User: The target is the zinc-ribbon region of a tick (Ixodidae) protein, annotated as PiggyBac transposable element-derived protein 4 C-terminal zinc-ribbon domain-containing protein.

Target sequence: AARIQRPCSNSRYDGVDHWPEARDQAVPSRCKYEGCRGRSRIFCKKCRVPLCLTKDRNCFYRFHV

The starting binder is an antibody Fv: VH: EVQLVQSGAEVKKPGSSVKVSCKASGGDFLFTIDSWVRQAPGQGLEWMGVILQILGLKNYAQKFQGRVTITADESTSTAYMELSSLRSEDTAVYYCARKDILLSKDDSWGQGTLVTVSS VL: NFMLTQPHSVSESPGKTVTISCTRSSGSIGKYYVQWYQQRPGSAPTTVIYEDNKRPSGVPDRFSGSIDSSSNSASLTISGLKTEDEADYYCQSEDGSSNSEVFGGGTKLTVL

What does the site look like?

Model: It has a hydrophobic patch made of target Trp19, Pro20, Ile42, Leu53, Phe60 and Tyr61, covered mainly by the heavy chain (HC). The light chain (LC) adds polar contacts, notably with target Lys45. Numbering is sequential along each chain, not by an antibody scheme. All structures and binding outcomes here are computed rather than measured.

User: HC Leu52 rests against target Trp19 and Pro20. In what direction, if any, would HC L52Y move predicted binding?

Model: Sharply downward. The variant has no reliable modelled pose, so its contacts are unknown. Tyrosine may be too bulky for the space leucine fills. The starting design remains the reference, meaning the best design so far, on which each trial builds.

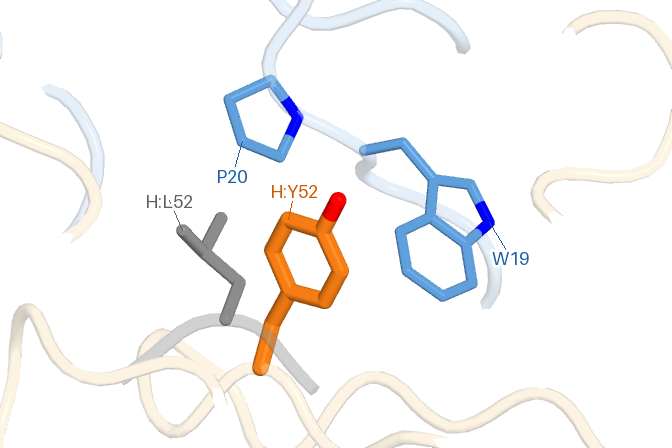
HC L52Y beside target Trp19 and Pro20, with the old side chain gray, the new one orange and target residues blue. Here and below, any dashes link polar atoms that lie close in one sampled model; the description keeps to bonds found in a majority of the models.

User: HC Ser104 touches target Asp24 and hydrogen-bonds to its backbone. Does HC S104T make the association less stable?

Model: No, predicted stability is about the same. Threonine loses the hydrogen bond but lies along target Ala22, Arg23 and Asp24, perhaps an even trade. Edits that only tie are not kept.

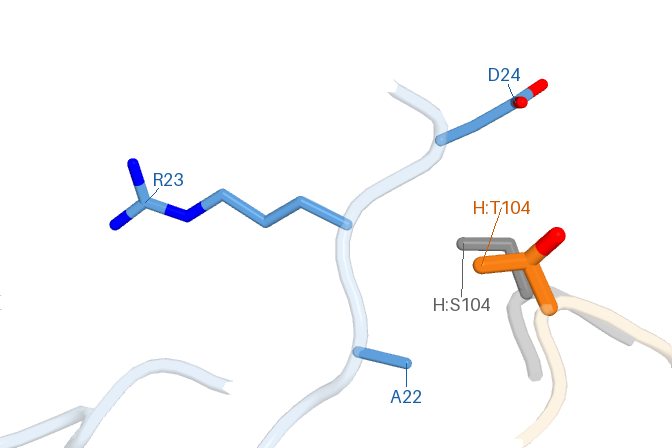
HC S104T with target Ala22, Arg23 and Asp24.

User: Consider HC V50Q, at a valine touching target Trp19. Does it raise, lower or preserve binding?

Model: It is predicted to preserve it. Glutamine still meets target Trp19, and HC Asn59 joins it, while the LC loses some contacts with target Asp17, Asp24 and Lys45. Gains and losses may cancel, and valine stays.

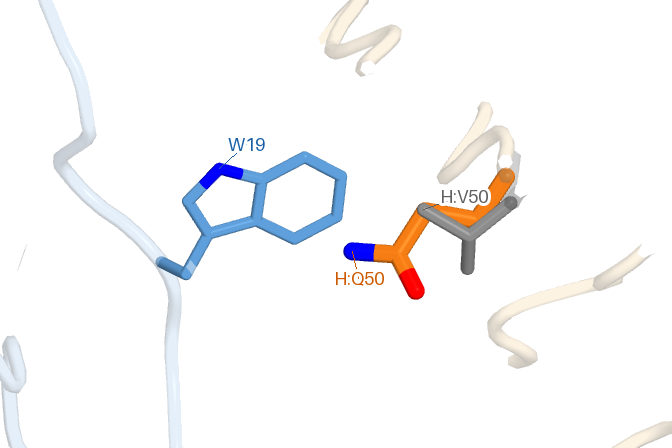
HC V50Q with target Trp19.

User: Back to HC Leu52, against target Trp19 and Pro20. After HC L52A, does the binder attach better than before?

Model: No, it is predicted to attach less well. Alanine keeps target Trp19 but no longer reaches Pro20. HC Leu57 picks up target His18, while LC contacts with target Asp17, Glu21 and Asp24 disappear. Together with the tyrosine trial, this suggests a space suited to a medium-sized side chain, so leucine stays.

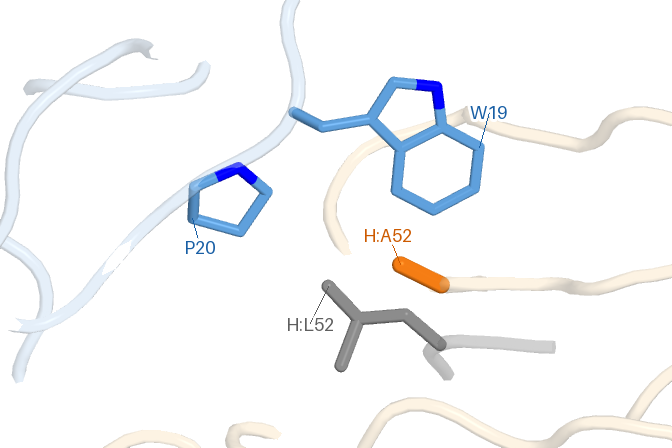
HC L52A with target Trp19 and Pro20.

User: HC Lys105 makes no lasting contact with the target. With HC K105R, is binding tightened or loosened?

Model: Seemingly neither, in the predictions. Arginine keeps the positive charge and also stays clear of the target, which probably explains the tie. The reference is unchanged.

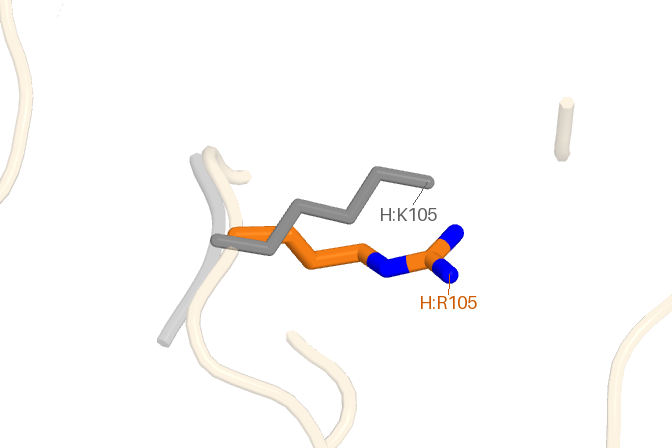
HC K105R, with no target residue near enough to draw.

User: HC Ile33 also lacks a steady partner on the target. How does HC I33F compare with the reference?

Model: It is predicted to outperform it. Phenylalanine reaches target Trp19 and Pro20, and its larger ring plausibly covers nonpolar surface that isoleucine leaves open. Target Trp19 also gains HC Asn59 and loses HC Leu52, while LC contacts with target Glu21 and Asp24 lapse. HC I33F is carried forward in the new reference.

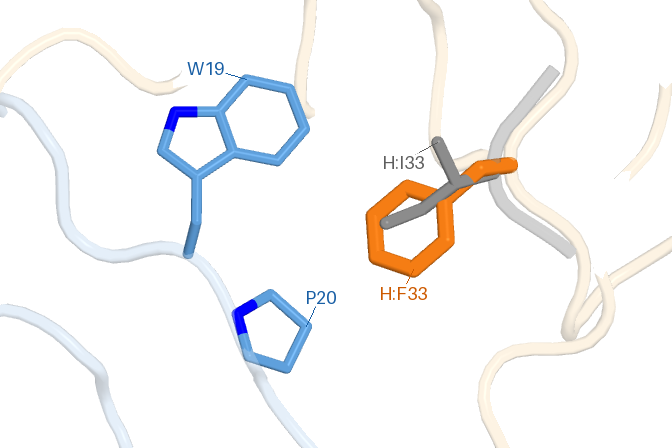
HC I33F with target Trp19 and Pro20.

User: In this reference, HC Ile101 sits against target Pro20 and Ile42. Which way, if any, would HC I101L move binding?

Model: Upward, by prediction. Leucine holds both contacts and adds target Glu21, although HC Phe33 lets go of target Pro20. The two side chains are the same size, so moving the branch farther from the backbone probably improves the fit. The edit joins the reference.

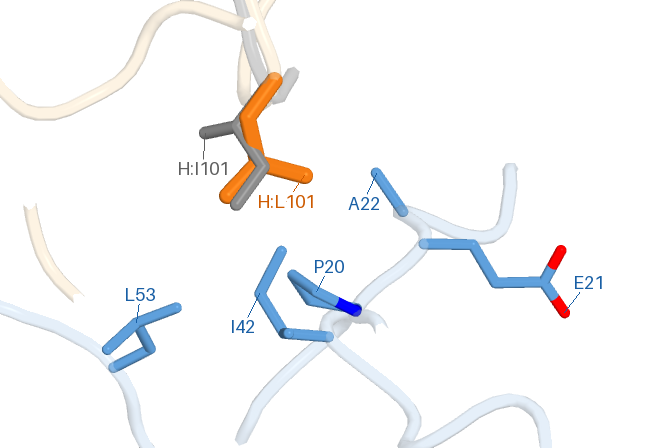
HC I101L with target Pro20, Glu21, Ala22, Ile42 and Leu53.

User: HC Leu57 leans on target Trp19. Does HC L57M make the association less stable?

Model: No, computed stability is about the same. Methionine touches target His18 as well as Trp19, but the cost of ordering a more flexible chain may offset that reach. Leucine is retained.

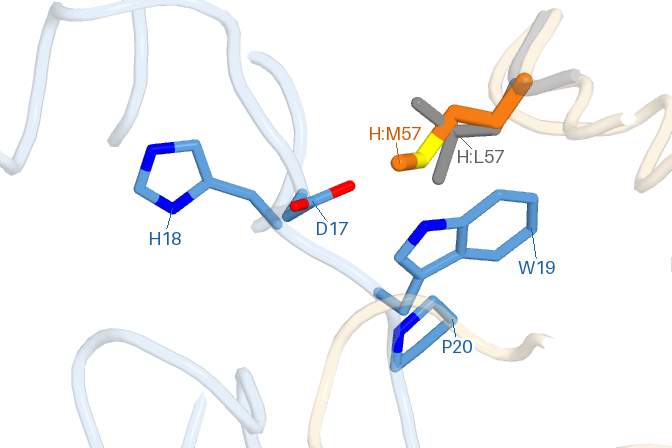
HC L57M with target Asp17, His18, Trp19 and Pro20.

User: Consider LC D52N, at an aspartate with no consistent target contact. Does it raise, lower or preserve binding?

Model: It raises predicted binding. Asparagine has no consistent contact either, so the contacts do not explain the gain. Removing a negative charge might alter longer-range electrostatics or the loop's shape, but that is a guess. The reference now carries HC I33F + HC I101L + LC D52N.

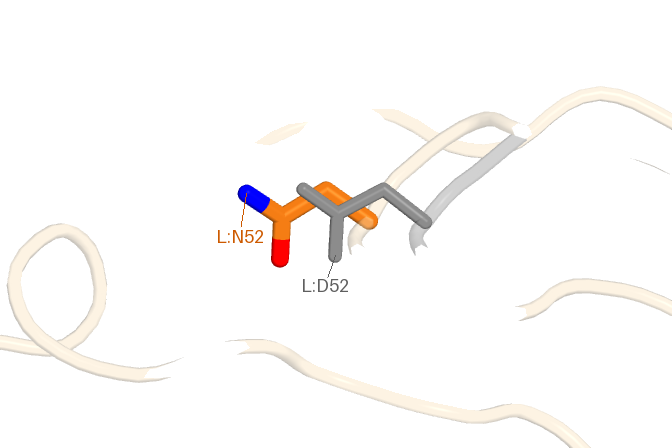
LC D52N, with no target residue near enough to draw.

User: HC Lys105 still has no settled target contact. After HC K105R on this newer reference, does the binder attach better?

Model: No, it is expected to attach about as before. Arginine again finds no partner on the target, so the swap probably has little to act on. Lysine stays.

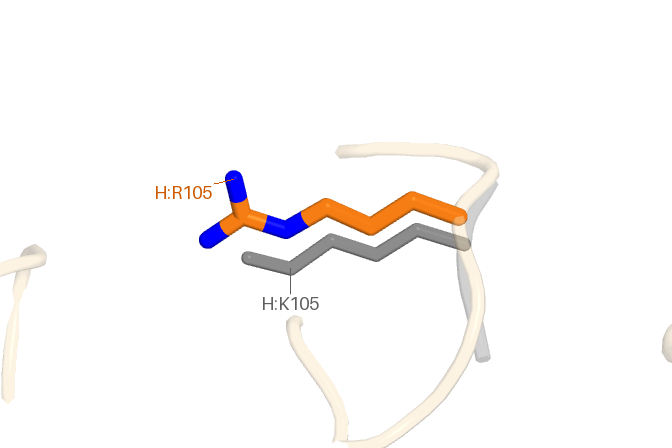
HC K105R, with no target residue close enough to show.

User: HC Asn59 only grazes target Trp19. With HC N59L, is binding tightened or loosened?

Model: Loosened, by the look of the prediction. Leucine does settle against target Trp19, but LC Ser97 loses its contacts with target Lys45 and Lys46. The added packing may nudge the neighbouring LC loop away from the target. The edit is dropped.

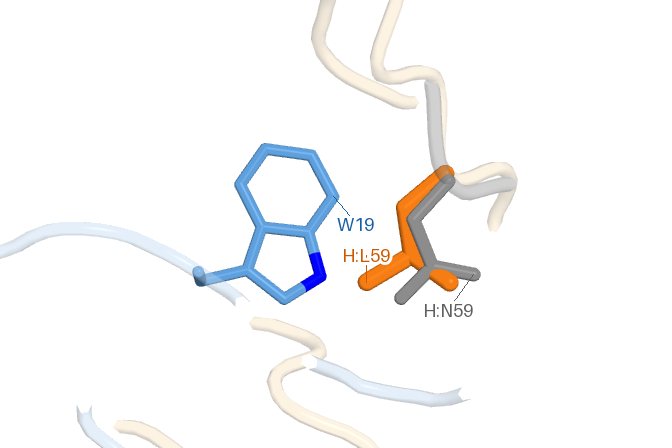
HC N59L with target Trp19.

User: HC Lys58 likewise just brushes target Trp19. How does HC K58A fare against the reference?

Model: It is predicted to underperform. Alanine makes the same marginal contact, and HC Asn59 now rests on target Trp19, so the contacts offer no clear cause. Lysine might support the loop or supply a useful charge, and it is retained.

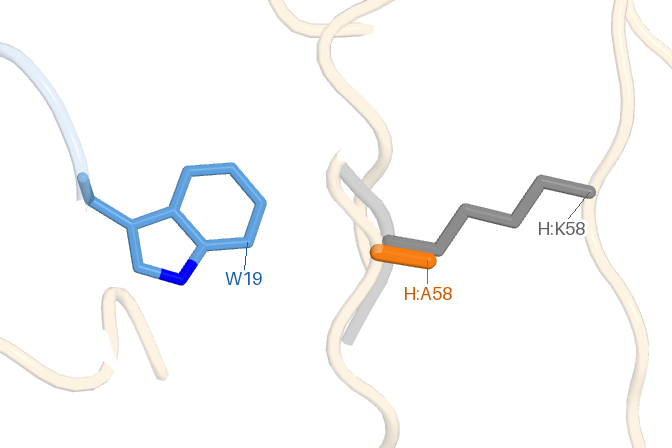
HC K58A with target Trp19.

User: In the current reference, HC Ser104 no longer holds on to the target. In what direction, if any, would HC S104D move binding?

Model: In no direction; predicted binding stays put. Aspartate makes no steady contact either, which may be why its charge is tolerated. LC Ser97 loses target Lys45 and Lys46 here too, so that loss alone is unlikely to explain the HC N59L result. Serine remains.

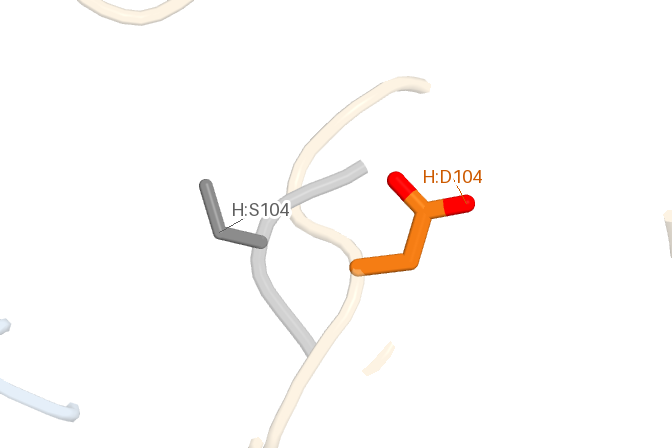
HC S104D, with no target residue near enough to draw.

User: LC Ser97 lies against target Lys45 and Lys46. Does LC S97T make the association less stable?

Model: No, modelled stability is about the same. Threonine keeps the hydroxyl and touches both lysines, and its extra methyl group apparently adds little. The reference stands.

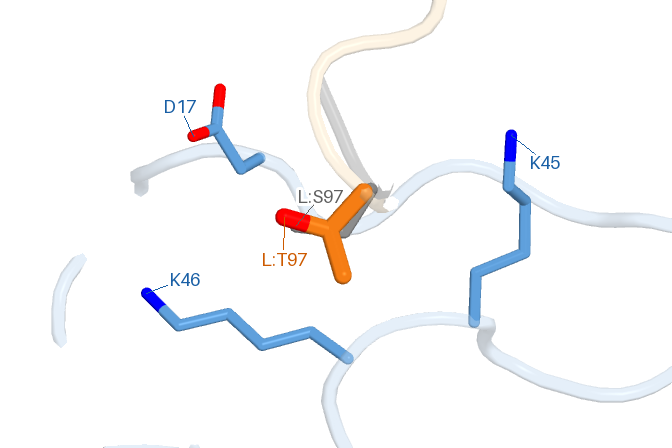
LC S97T with target Asp17, Lys45 and Lys46.

User: Consider HC L57F, at the leucine resting on target Trp19. Does it raise, lower or preserve binding?

Model: It lowers predicted binding, even though phenylalanine keeps target Trp19 and reaches Phe60. Since leucine and methionine do about equally well, this spot may accommodate an aliphatic chain more easily than a broad, rigid ring. Leucine stays.

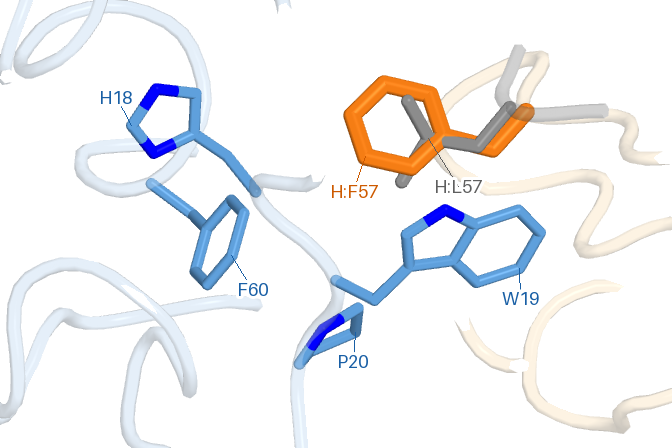
HC L57F with target His18, Trp19, Pro20 and Phe60.

User: Return to LC Ser97, beside target Lys45 and Lys46. After LC S97I, does the binder attach better?

Model: No, about as before, according to the prediction. Isoleucine keeps target Lys46 and exchanges Lys45 for Asp17. With serine, threonine and isoleucine all comparable, the hydroxyl seems dispensable here. The edit is not kept.

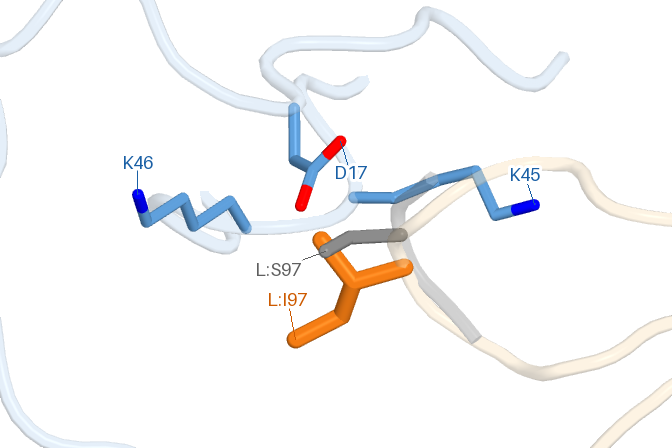
LC S97I with target Asp17, Lys45 and Lys46.

User: HC Leu55 nestles among target Pro20, Leu53, Phe60 and Tyr61. With HC L55M, is binding tightened or loosened?

Model: Loosened, as modelled. Methionine loses target Pro20 while keeping the others, and HC Asn59 gains contact with target Trp19. Leucine's branched tip probably fills this hydrophobic hollow better than an unbranched chain, so the reference holds.

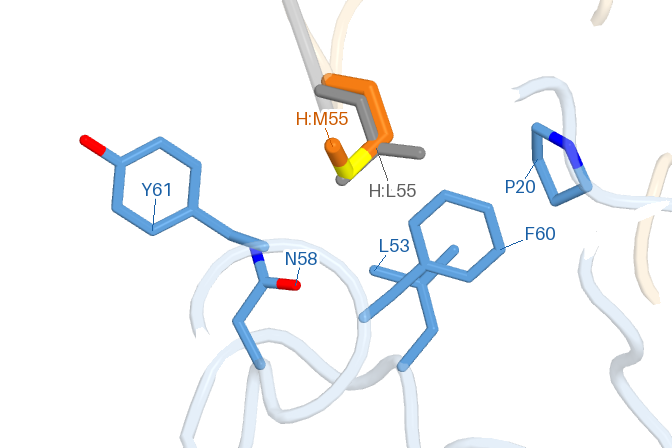
HC L55M with target Pro20, Leu53, Asn58, Phe60 and Tyr61.

User: HC Leu101 touches target Pro20, Glu21 and Ile42. How does HC L101M compare with the reference?

Model: It is expected to underperform it. Methionine keeps target Pro20 but gives up Glu21 and Ile42 for Leu53. Leucine beats both isoleucine and methionine here, which suggests that shape matters beyond simply being hydrophobic. Leucine is kept.

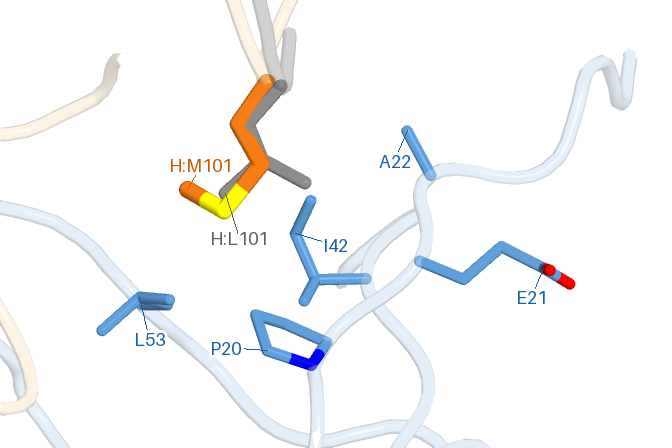
HC L101M with target Pro20, Glu21, Ala22, Ile42 and Leu53.

User: Which design is best overall?

Model: The one carrying HC I33F + HC I101L + LC D52N. It is predicted to bind far better than the starting design, and its interface is modelled with confidence.

Its sequence: VH: EVQLVQSGAEVKKPGSSVKVSCKASGGDFLFTFDSWVRQAPGQGLEWMGVILQILGLKNYAQKFQGRVTITADESTSTAYMELSSLRSEDTAVYYCARKDLLLSKDDSWGQGTLVTVSS VL: NFMLTQPHSVSESPGKTVTISCTRSSGSIGKYYVQWYQQRPGSAPTTVIYENNKRPSGVPDRFSGSIDSSSNSASLTISGLKTEDEADYYCQSEDGSSNSEVFGGGTKLTVL

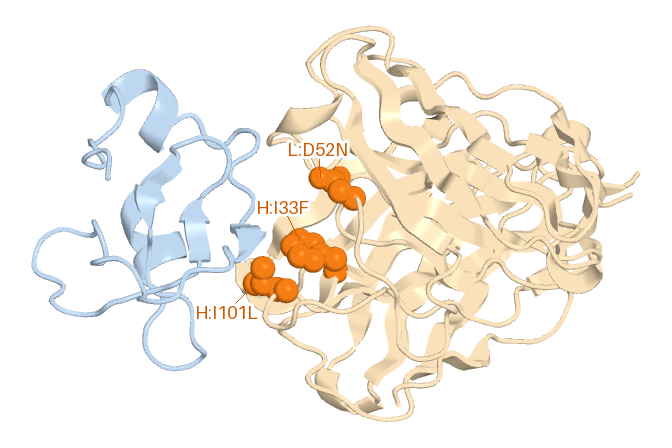
The whole final complex, with the target pale blue, the binder pale orange and the side chains that differ from the start as orange spheres.

User: What does this target want from a binder?

Model: The predictions favor a closely fitted hydrophobic cover. HC Phe33, Val50 and Leu57 surround target Trp19, with an aromatic ring preferred over isoleucine at HC position 33. Leucine is the best residue tried at HC positions 52, 55 and 101, all of which meet target Pro20.

Other contacts are part of the modelled interface but untested by edits. HC Leu30, Phe31 and Ile54 cover the target loop from Leu53 to Lys55, and HC Leu102 meets target Ile42. Target Lys45 takes a salt bridge from LC Glu94 and hydrogen bonds from LC Asn99 and the LC Gly96 backbone, while the LC Ser98 backbone hydrogen-bonds to target Trp19.

Outside the main contacts, the predictions favor asparagine over aspartate at LC position 52 and lysine over alanine at HC position 58, for unclear reasons. HC positions 50, 104 and 105 and LC position 97 tolerate the edits tried without gaining from them.

The predictions argue against tyrosine or alanine at HC position 52, methionine at HC positions 55 and 101, phenylalanine at HC position 57 and leucine at HC position 59. Touching more of this target is not enough in itself: the side chain apparently has to match the shape of the space.